# Designing a minibinder against a MaoC/PaaZ domain protein

The target was a MaoC/PaaZ C-terminal domain-containing protein from Fredinandcohnia, possibly represented here by a single domain. Its site combined a helical surface with a neighbouring stretch of β-strand.

Target sequence: MQWSEFEIDQELKPLVKPPIEKVHLVQYAGASGDFNLIHTDEETAKNAGLPGVIAHGMLSVGYIGQLLTNLAGNKGFVSNLNVRFTGMVFPGDVVTCRAKVVAKDEVNRTVVFKISSETPEKQVITGDATITFYHE

Starting 86-residue minibinder: MLIELKDNGKVAAYAFETEDGALALIPTKKKDKEGKDKVALFKVDEKEDPVLLLLGTLDKGTVTMKAPKEQKKLTISEALEVVESF

A model of the two together, with the target as the first chain:
Amino acid sequence: MQWSEFEIDQELKPLVKPPIEKVHLVQYAGASGDFNLIHTDEETAKNAGLPGVIAHGMLSVGYIGQLLTNLAGNKGFVSNLNVRFTGMVFPGDVVTCRAKVVAKDEVNRTVVFKISSETPEKQVITGDATITFYHE
Amino acid sequence: MLIELKDNGKVAAYAFETEDGALALIPTKKKDKEGKDKVALFKVDEKEDPVLLLLGTLDKGTVTMKAPKEQKKLTISEALEVVESF
């Protein structure tokens, strides 16, 4: 999208990911090098006080990265991302990522988004991001 | 799915890709000078070198990332060095 196509308070089309599977958690552990067993071993997760294995938080940040890079296309780049984890993702969960325009700056050609991700049960990530747009 | 990232014909790292085309590699084994985990987000493709999108830190459930100074394709060796030197 072009910088001029964004409007304050606009809610962009959400990114809805396929249900997370345990195999995805194992694959992500391998890719990230984060082998904390709370992500892959049910007994370790339960002994740590969790109801079961959970996805890595950074996996969900990757989904937000996908949403933002799709919004920028070849017209800009994600220049800033600030998020906080607010919940856990379990196998079988569908993660939905959302973006809402909260500010624009014509001089710097930026758009600031309030961003979140959620499962049907709860919010998982909240924060903000900035896309900087190239001159047309 | 896992994508092999090769350097000189040898696997140097792995990336995670979803079926709908989202690609991210987020190496989290390193810490900055303040003890915060270093994080990076890459766009990866089996046929092309990874593209570094964002660099930052993870500390106590908070992730702060910004774009690198230059938006360019990196070899896998260059991408790993960025993570090391970040």
């Amino acid at each position: 999208m072009q910088w001029s196509e964004f409007e304050i308070d606009q809610e962009l089309k959400p990114l809805v990911k396929p249900p997370i599977e345990k195999v995805h958690l194992v694959q992500y552990a391998g890719a990230s090098g984060d082998f904390n067993l709370i992500h892959t071993d049910e007994e370790t997760a339960k002994n740590a006080g969790l109801p079961g294995v959970i996805a890595h938080g950074m996996l969900s940040v990757g989904y937000i990265g996908q949403l933002l890079t799709n919004l920028a296309g070849n017209k800009g780049f994600v220049s800033n991302l600030n998020v906080r984890f607010t919940g856990m993702v379990f196998p079988g969960d569908v993660v939905t990522c959302r973006a809402k325009v909260v500010a624009k700056d014509e001089v710097n050609r930026t758009v600031v988004f309030k961003i979140s991700s959620e499962t049907p049960e709860k919010q998982v990530i909240t924060g903000d991001a900035t896309i900087t747009f190239y001159h047309e | 799915m896992l994508i092999e990232l090769k350097d000189n014909g040898k696997v140097a790292a792995y990336a995670f890709e979803t079926e709908d085309g989202a690609l991210a590699l987020i190496p989290t084994k390193k810490k900055d000078k303040e003890g915060k985990d270093k994080v990076a987000l890459f766009k990866v493709d089996e046929k092309e070198d990874p593209v570094l999108l964002l660099l930052g830190t993870l500390d106590k459930g908070t992730v702060t990332m910004k774009a690198p100074k230059e938006q360019k394709k990196l070899t896998i060796s260059e991408a790993l060095e960025v993570v090391e030197s970040f």

All structures and effects on binding described here came from computation, not experiment. Each mutant was compared with the parent sequence, meaning the best design up to that point. Mutations always refer to the binder.

## The strand edge

Initially, binder G61, V63, M65 and A67 made backbone hydrogen bonds to target F85, V83, L81 and S79, respectively, pairing the binder's sixth strand and its flanking loops with the target.

The mutant carrying L2->K, A24->L, M65->F and A67->G was predicted to bind far more weakly. In the parent, L2 had lain against target Q27 and A31, M65 against L81, and A67 against F77 and S79, while A24 had no stable contact. The mutant could not be placed reliably on the target, so its contacts were unknown and no single mutation could be blamed.

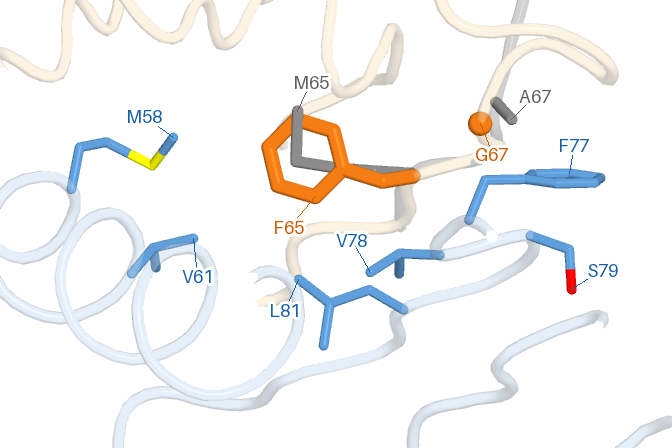
M65->F and A67->G near target F77, S79 and L81, with old side chains gray, new ones orange and target residues blue. These views use one predicted model apiece and draw its polar contacts as dashes; some don't hold up in repeat predictions, and the text doesn't count them.

With L58->N and T64->N, predicted affinity was essentially unchanged. Binder position 58 lost most of its packing against target M58 and F85, while position 64, previously only grazing the target, hydrogen-bonded to N82. A loss and a gain may have cancelled, or neither mattered much. The parent was kept.

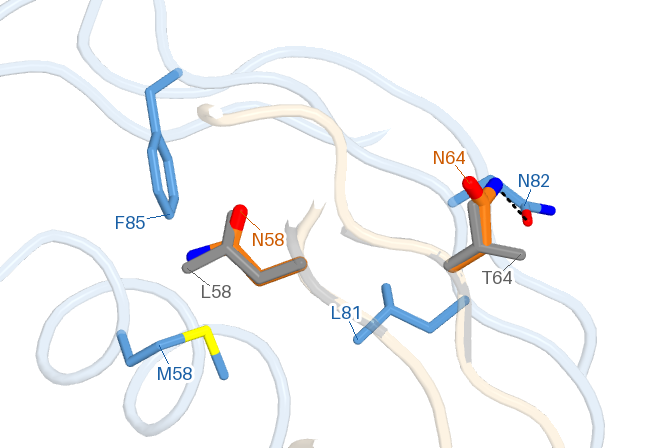
L58->N and T64->N with target M58, L81, N82 and F85.

## The helical face

P27->Q, in the binder's third strand, was predicted to strengthen binding. Proline had only brushed target S32, whereas glutamine hydrogen-bonded to target Y28. Binder Y14 also shifted from target A31 onto Q27, Y28 and L59. The mutation was isolated, so the credit was its own, probably because its amide could reach the tyrosine, although relieving a strand of proline may also have helped. This became the parent sequence.

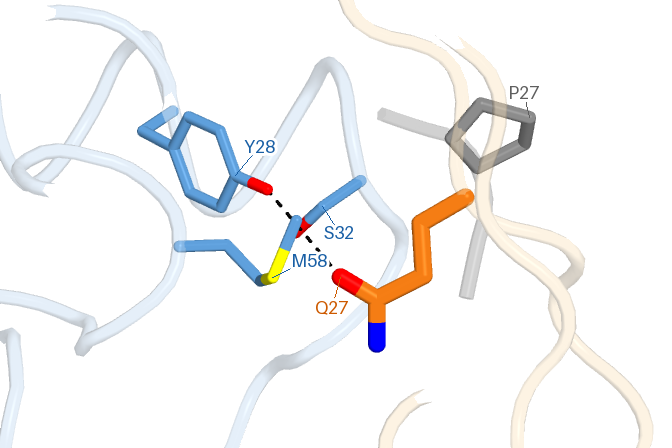
P27->Q beside target Y28, S32 and M58.

The modelled interface improved again with D20->N and L41->F, and both were carried forward. Binder loop position 20 went from no stable contact to a light touch on target G73 and N74. In the fourth strand, L41 had scarcely reached target G65, but F41 rested on V61 and G62. Glycine leaves room on a helix surface that a ring can fill, making F41 the plausible contributor, though it was not tested alone.

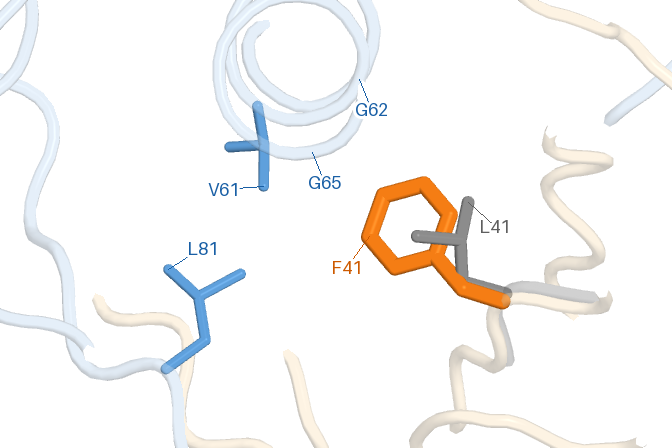
L41->F with target V61, G62, G65 and L81.

## The paired strand and its surroundings

Combining K29->E and A67->I left predicted binding about the same, and neither was retained. Binder loop position 29 lost its contact with target G33. I67 preserved alanine's packing on target F77 and S79 and its backbone bond to S79, suggesting room for a larger side chain.

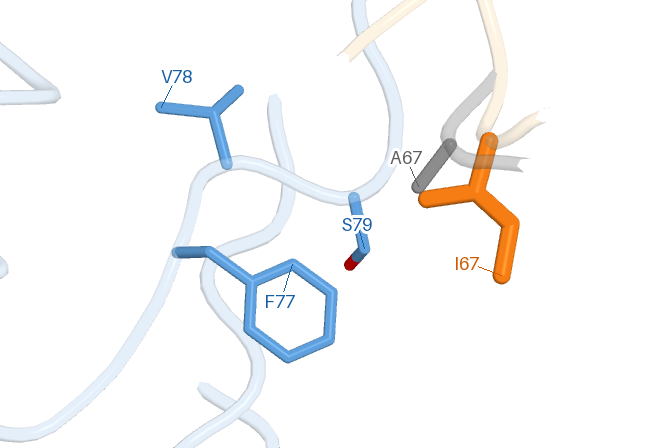
A67->I next to target F77, V78 and S79.

Predicted affinity fell with E19->I and M65->V, so the parent stayed. Binder E19 had packed against target N70 and bonded to it through the backbone; I19 lay against Q66 instead. V65 kept both the packing and the backbone bond with target L81, while binder Y14 lost its contacts with target Q27, Y28 and L59. The lost contacts or valine's shorter reach could have been responsible.

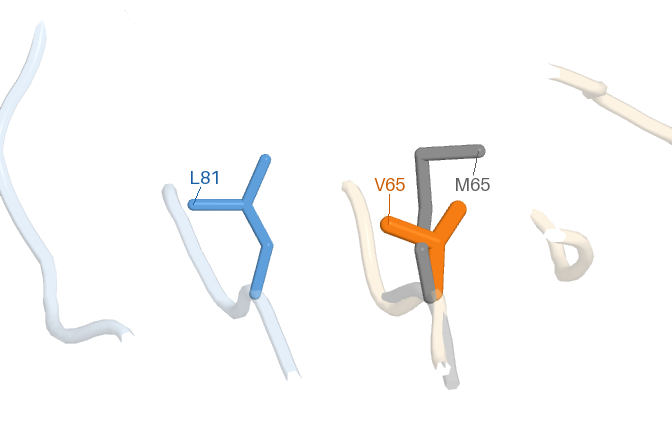
M65->V opposite target L81.

I76->V made no appreciable difference to predicted binding and was not kept. Neither side chain, in the binder's helix, held a steady contact with the target.

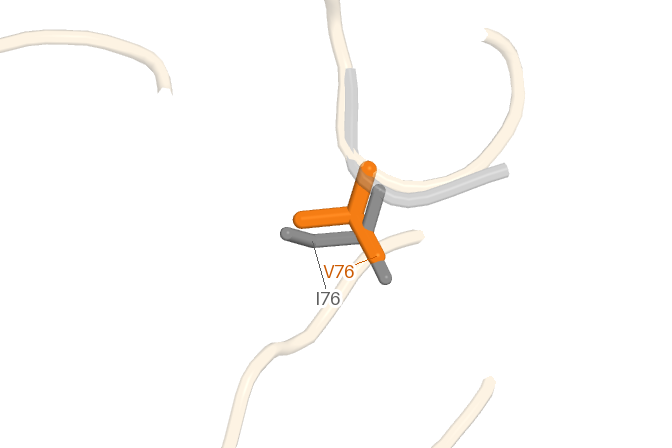
I76->V, with no target residue near enough to be drawn.

The modelled interface deteriorated sharply with Q27->M, T62->I, M65->I and Q71->E, and the mutant was discarded. Binder position 27 traded its hydrogen bond to target Y28 for packing on M58, and loop position 71 largely withdrew from target F77. Position 62 still only skimmed target V83 and R84, and I65 retained its contacts with L81. Methionine cannot replace an amide's hydrogen bonding, which offered one possible explanation among these mutations.

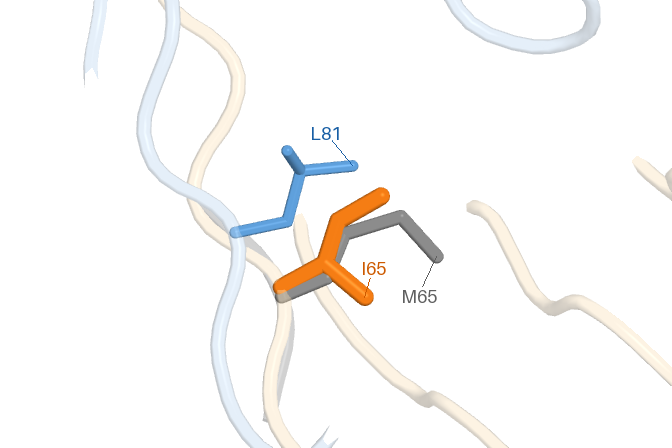
M65->I alongside target L81.

The pair L58->F and V63->H was also predicted to bind much worse and was dropped. Binder F58 still contacted target M58 and F85. H63 kept valine's backbone bond to target V83 and its packing on V83 and F85, but no longer touched M58. Two larger rings, one of them polar, may have fitted poorly in this shared hydrophobic patch, despite new hydrogen bonds elsewhere.

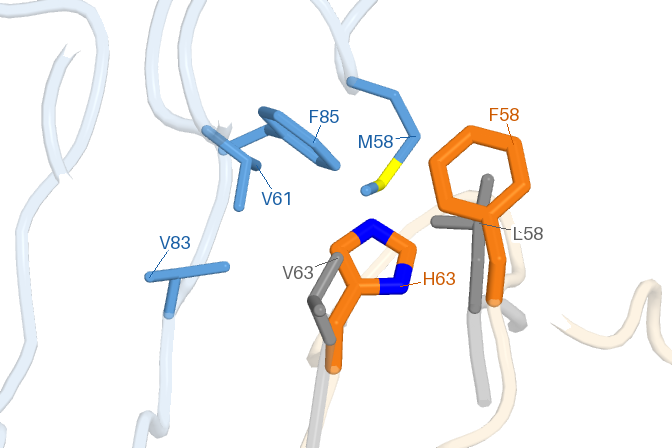
V63->H and L58->F among target M58, V61, V83 and F85.

Alone, T62->I left predicted affinity steady, and the parent was unchanged. Both side chains made only glancing contact with target V83 and R84. This mutation was therefore unlikely to explain the large predicted loss in the earlier mutant containing it.

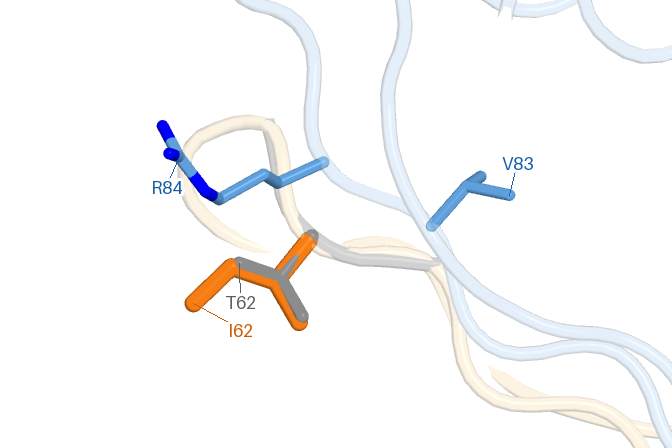
T62->I near target V83 and R84.

## The binder's second and third strands

A mutant with Y14->L, E17->R, L54->S and M65->T was predicted to bind more weakly and was set aside. Binder position 14 exchanged target L59 for A31, and R17 preserved the backbone bond to target Q66. L54 had covered target V78, S79 and L81, whereas serine barely reached V78. T65 kept the backbone bond to target L81 and added one to N80, but stopped packing on L81. Binder F41 also left target V61 and G62. Stripping hydrophobic cover from around L81 was a likely cost.

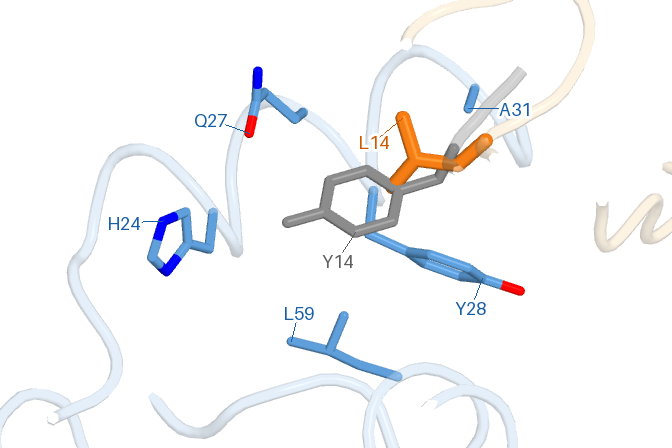
Y14->L with target H24, Q27, Y28, A31 and L59.

Predicted affinity rose with Y14->I, A22->K, T62->I and T64->E, which together formed the next parent sequence. Binder I14 sat on target Y28 and A31, replacing tyrosine's contacts with Q27, Y28 and L59. Binder M1 gained packing on target V23 and Q27, and L2 moved from A31 onto H24. Position 22 remained without stable contact, and positions 62 and 64 remained marginal. The smaller residue at 14 may have let the binder's N-terminus settle, but leucine there had accompanied a predicted loss, so size alone was no established explanation.

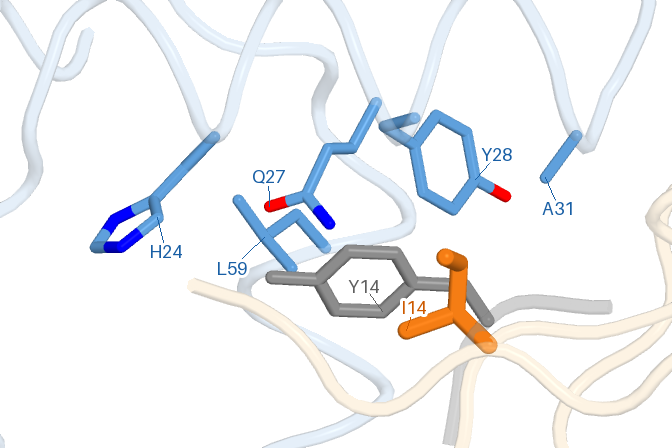
Y14->I with target H24, Q27, Y28, A31 and L59.

K29->P with P50->L was predicted to bind more tightly, and both were adopted. Binder K29 had rested on target G33, while proline only grazed S32 and G33. Position 50, in the fifth strand, had no steady target contact before or after. The contacts did not explain the gain; a stiffer loop or more regular strand was conceivable.

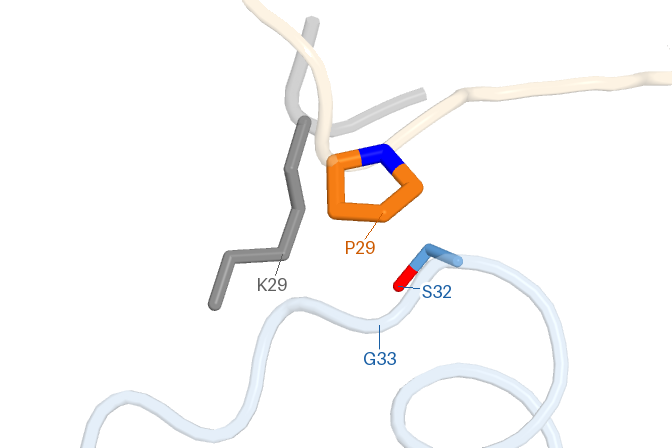
K29->P beside target S32 and G33.

L23->A with Q27->F was predicted to weaken binding, so neither was kept. Binder position 23 switched from target G65 to T69. F27 packed on target Y28, A31 and S32 but could not supply glutamine's hydrogen bond to Y28. Binder I14 also lost target Y28, and F41 lost V61. As with methionine at 27, hydrophobic contact seemed a poor substitute for the amide, though neither replacement was isolated.

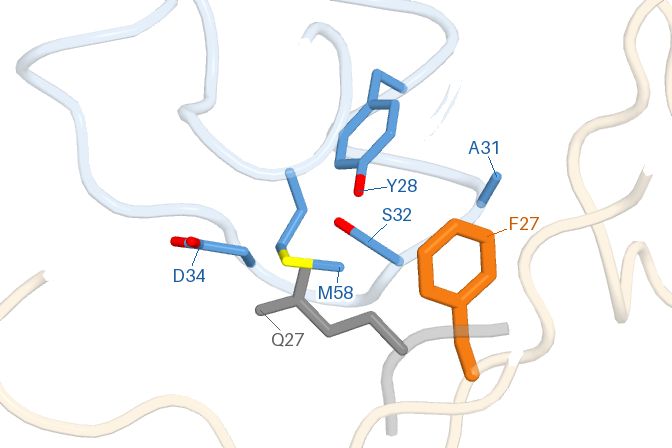
Q27->F amid target Y28, A31, S32, D34 and M58.

The modelled interface scored much the same with F16->Y, E19->Q, L54->V and A67->L, and the parent was retained. Binder Y16 kept phenylalanine's packing on target G62, Y63 and Q66, while contact with L59 became a hydrogen bond to its backbone. Q19 and L67 preserved their predecessors' contacts. V54 lost target L81 but, unlike serine, held V78 and S79. Conserving the general chemistry apparently sufficed.

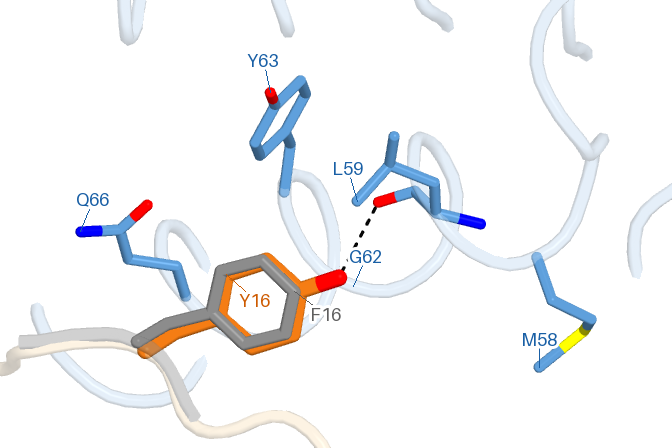
F16->Y against target L59, G62, Y63 and Q66.

V11->T with K66->E had no clear effect on predicted binding and was not adopted. Binder T11, similar in shape to valine, still lay on target A31. Position 66 barely met target S79 and N80 with either charge.

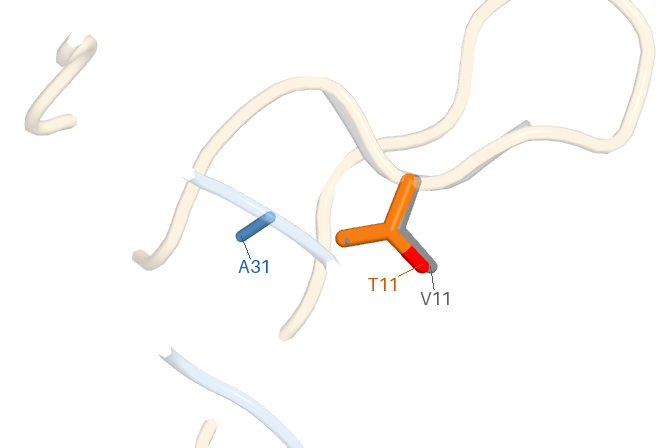
V11->T next to target A31.

## The assembled interface

The best design was the mutant that introduced K29->P and P50->L. It also carried Y14->I, D20->N, A22->K, P27->Q, L41->F, T62->I and T64->E. It had a confidently modelled interface and was predicted to bind far better than the starting design.

Final sequence: MLIELKDNGKVAAIAFETENGKLALIQTPKKDKEGKDKVAFFKVDEKEDLVLLLLGTLDKGIVEMKAPKEQKKLTISEALEVVESF

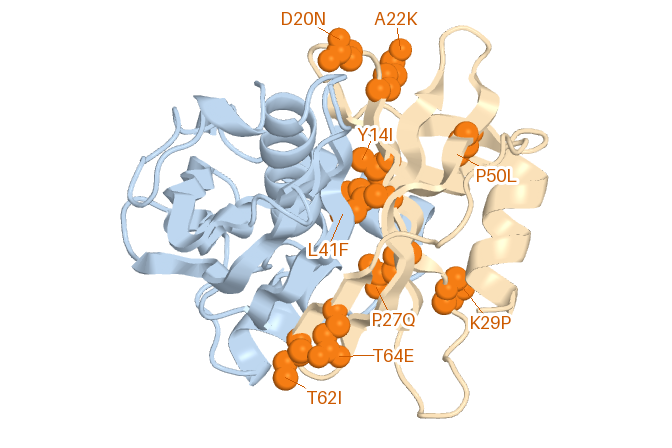
The final complex, with the target pale blue, the binder pale orange and side chains that differ from the start as orange spheres.

## What this target wants

Along the target's strand from S79 to F85, the predictions favored backbone pairing from binder positions 61, 63, 65 and 67, supported by aliphatic side chains: leucine or valine at 54, valine at 63 and methionine at 65. Every mutant replacing M65 was predicted to bind worse, although each carried other mutations. Position 67 accommodated alanine, isoleucine or leucine.

On the helical face, they favored glutamine at binder position 27, hydrogen-bonding to target Y28; this was the only predicted gain traced to a single mutation. The best combination also had phenylalanine at 41 over target V61 and G62, an aromatic ring at 16 near Y63, isoleucine at 14 over Y28 and A31, and a glutamate at 19 meeting N70, where glutamine also served. Binder positions 62, 66 and 76 appeared permissive.

The predictions argued against hydrophobic replacements for binder Q27, small polar residues at 54 and 65 together, and paired rings at 58 and 63. These warnings all came from combined mutations, so they applied more firmly to the combinations than to any one residue.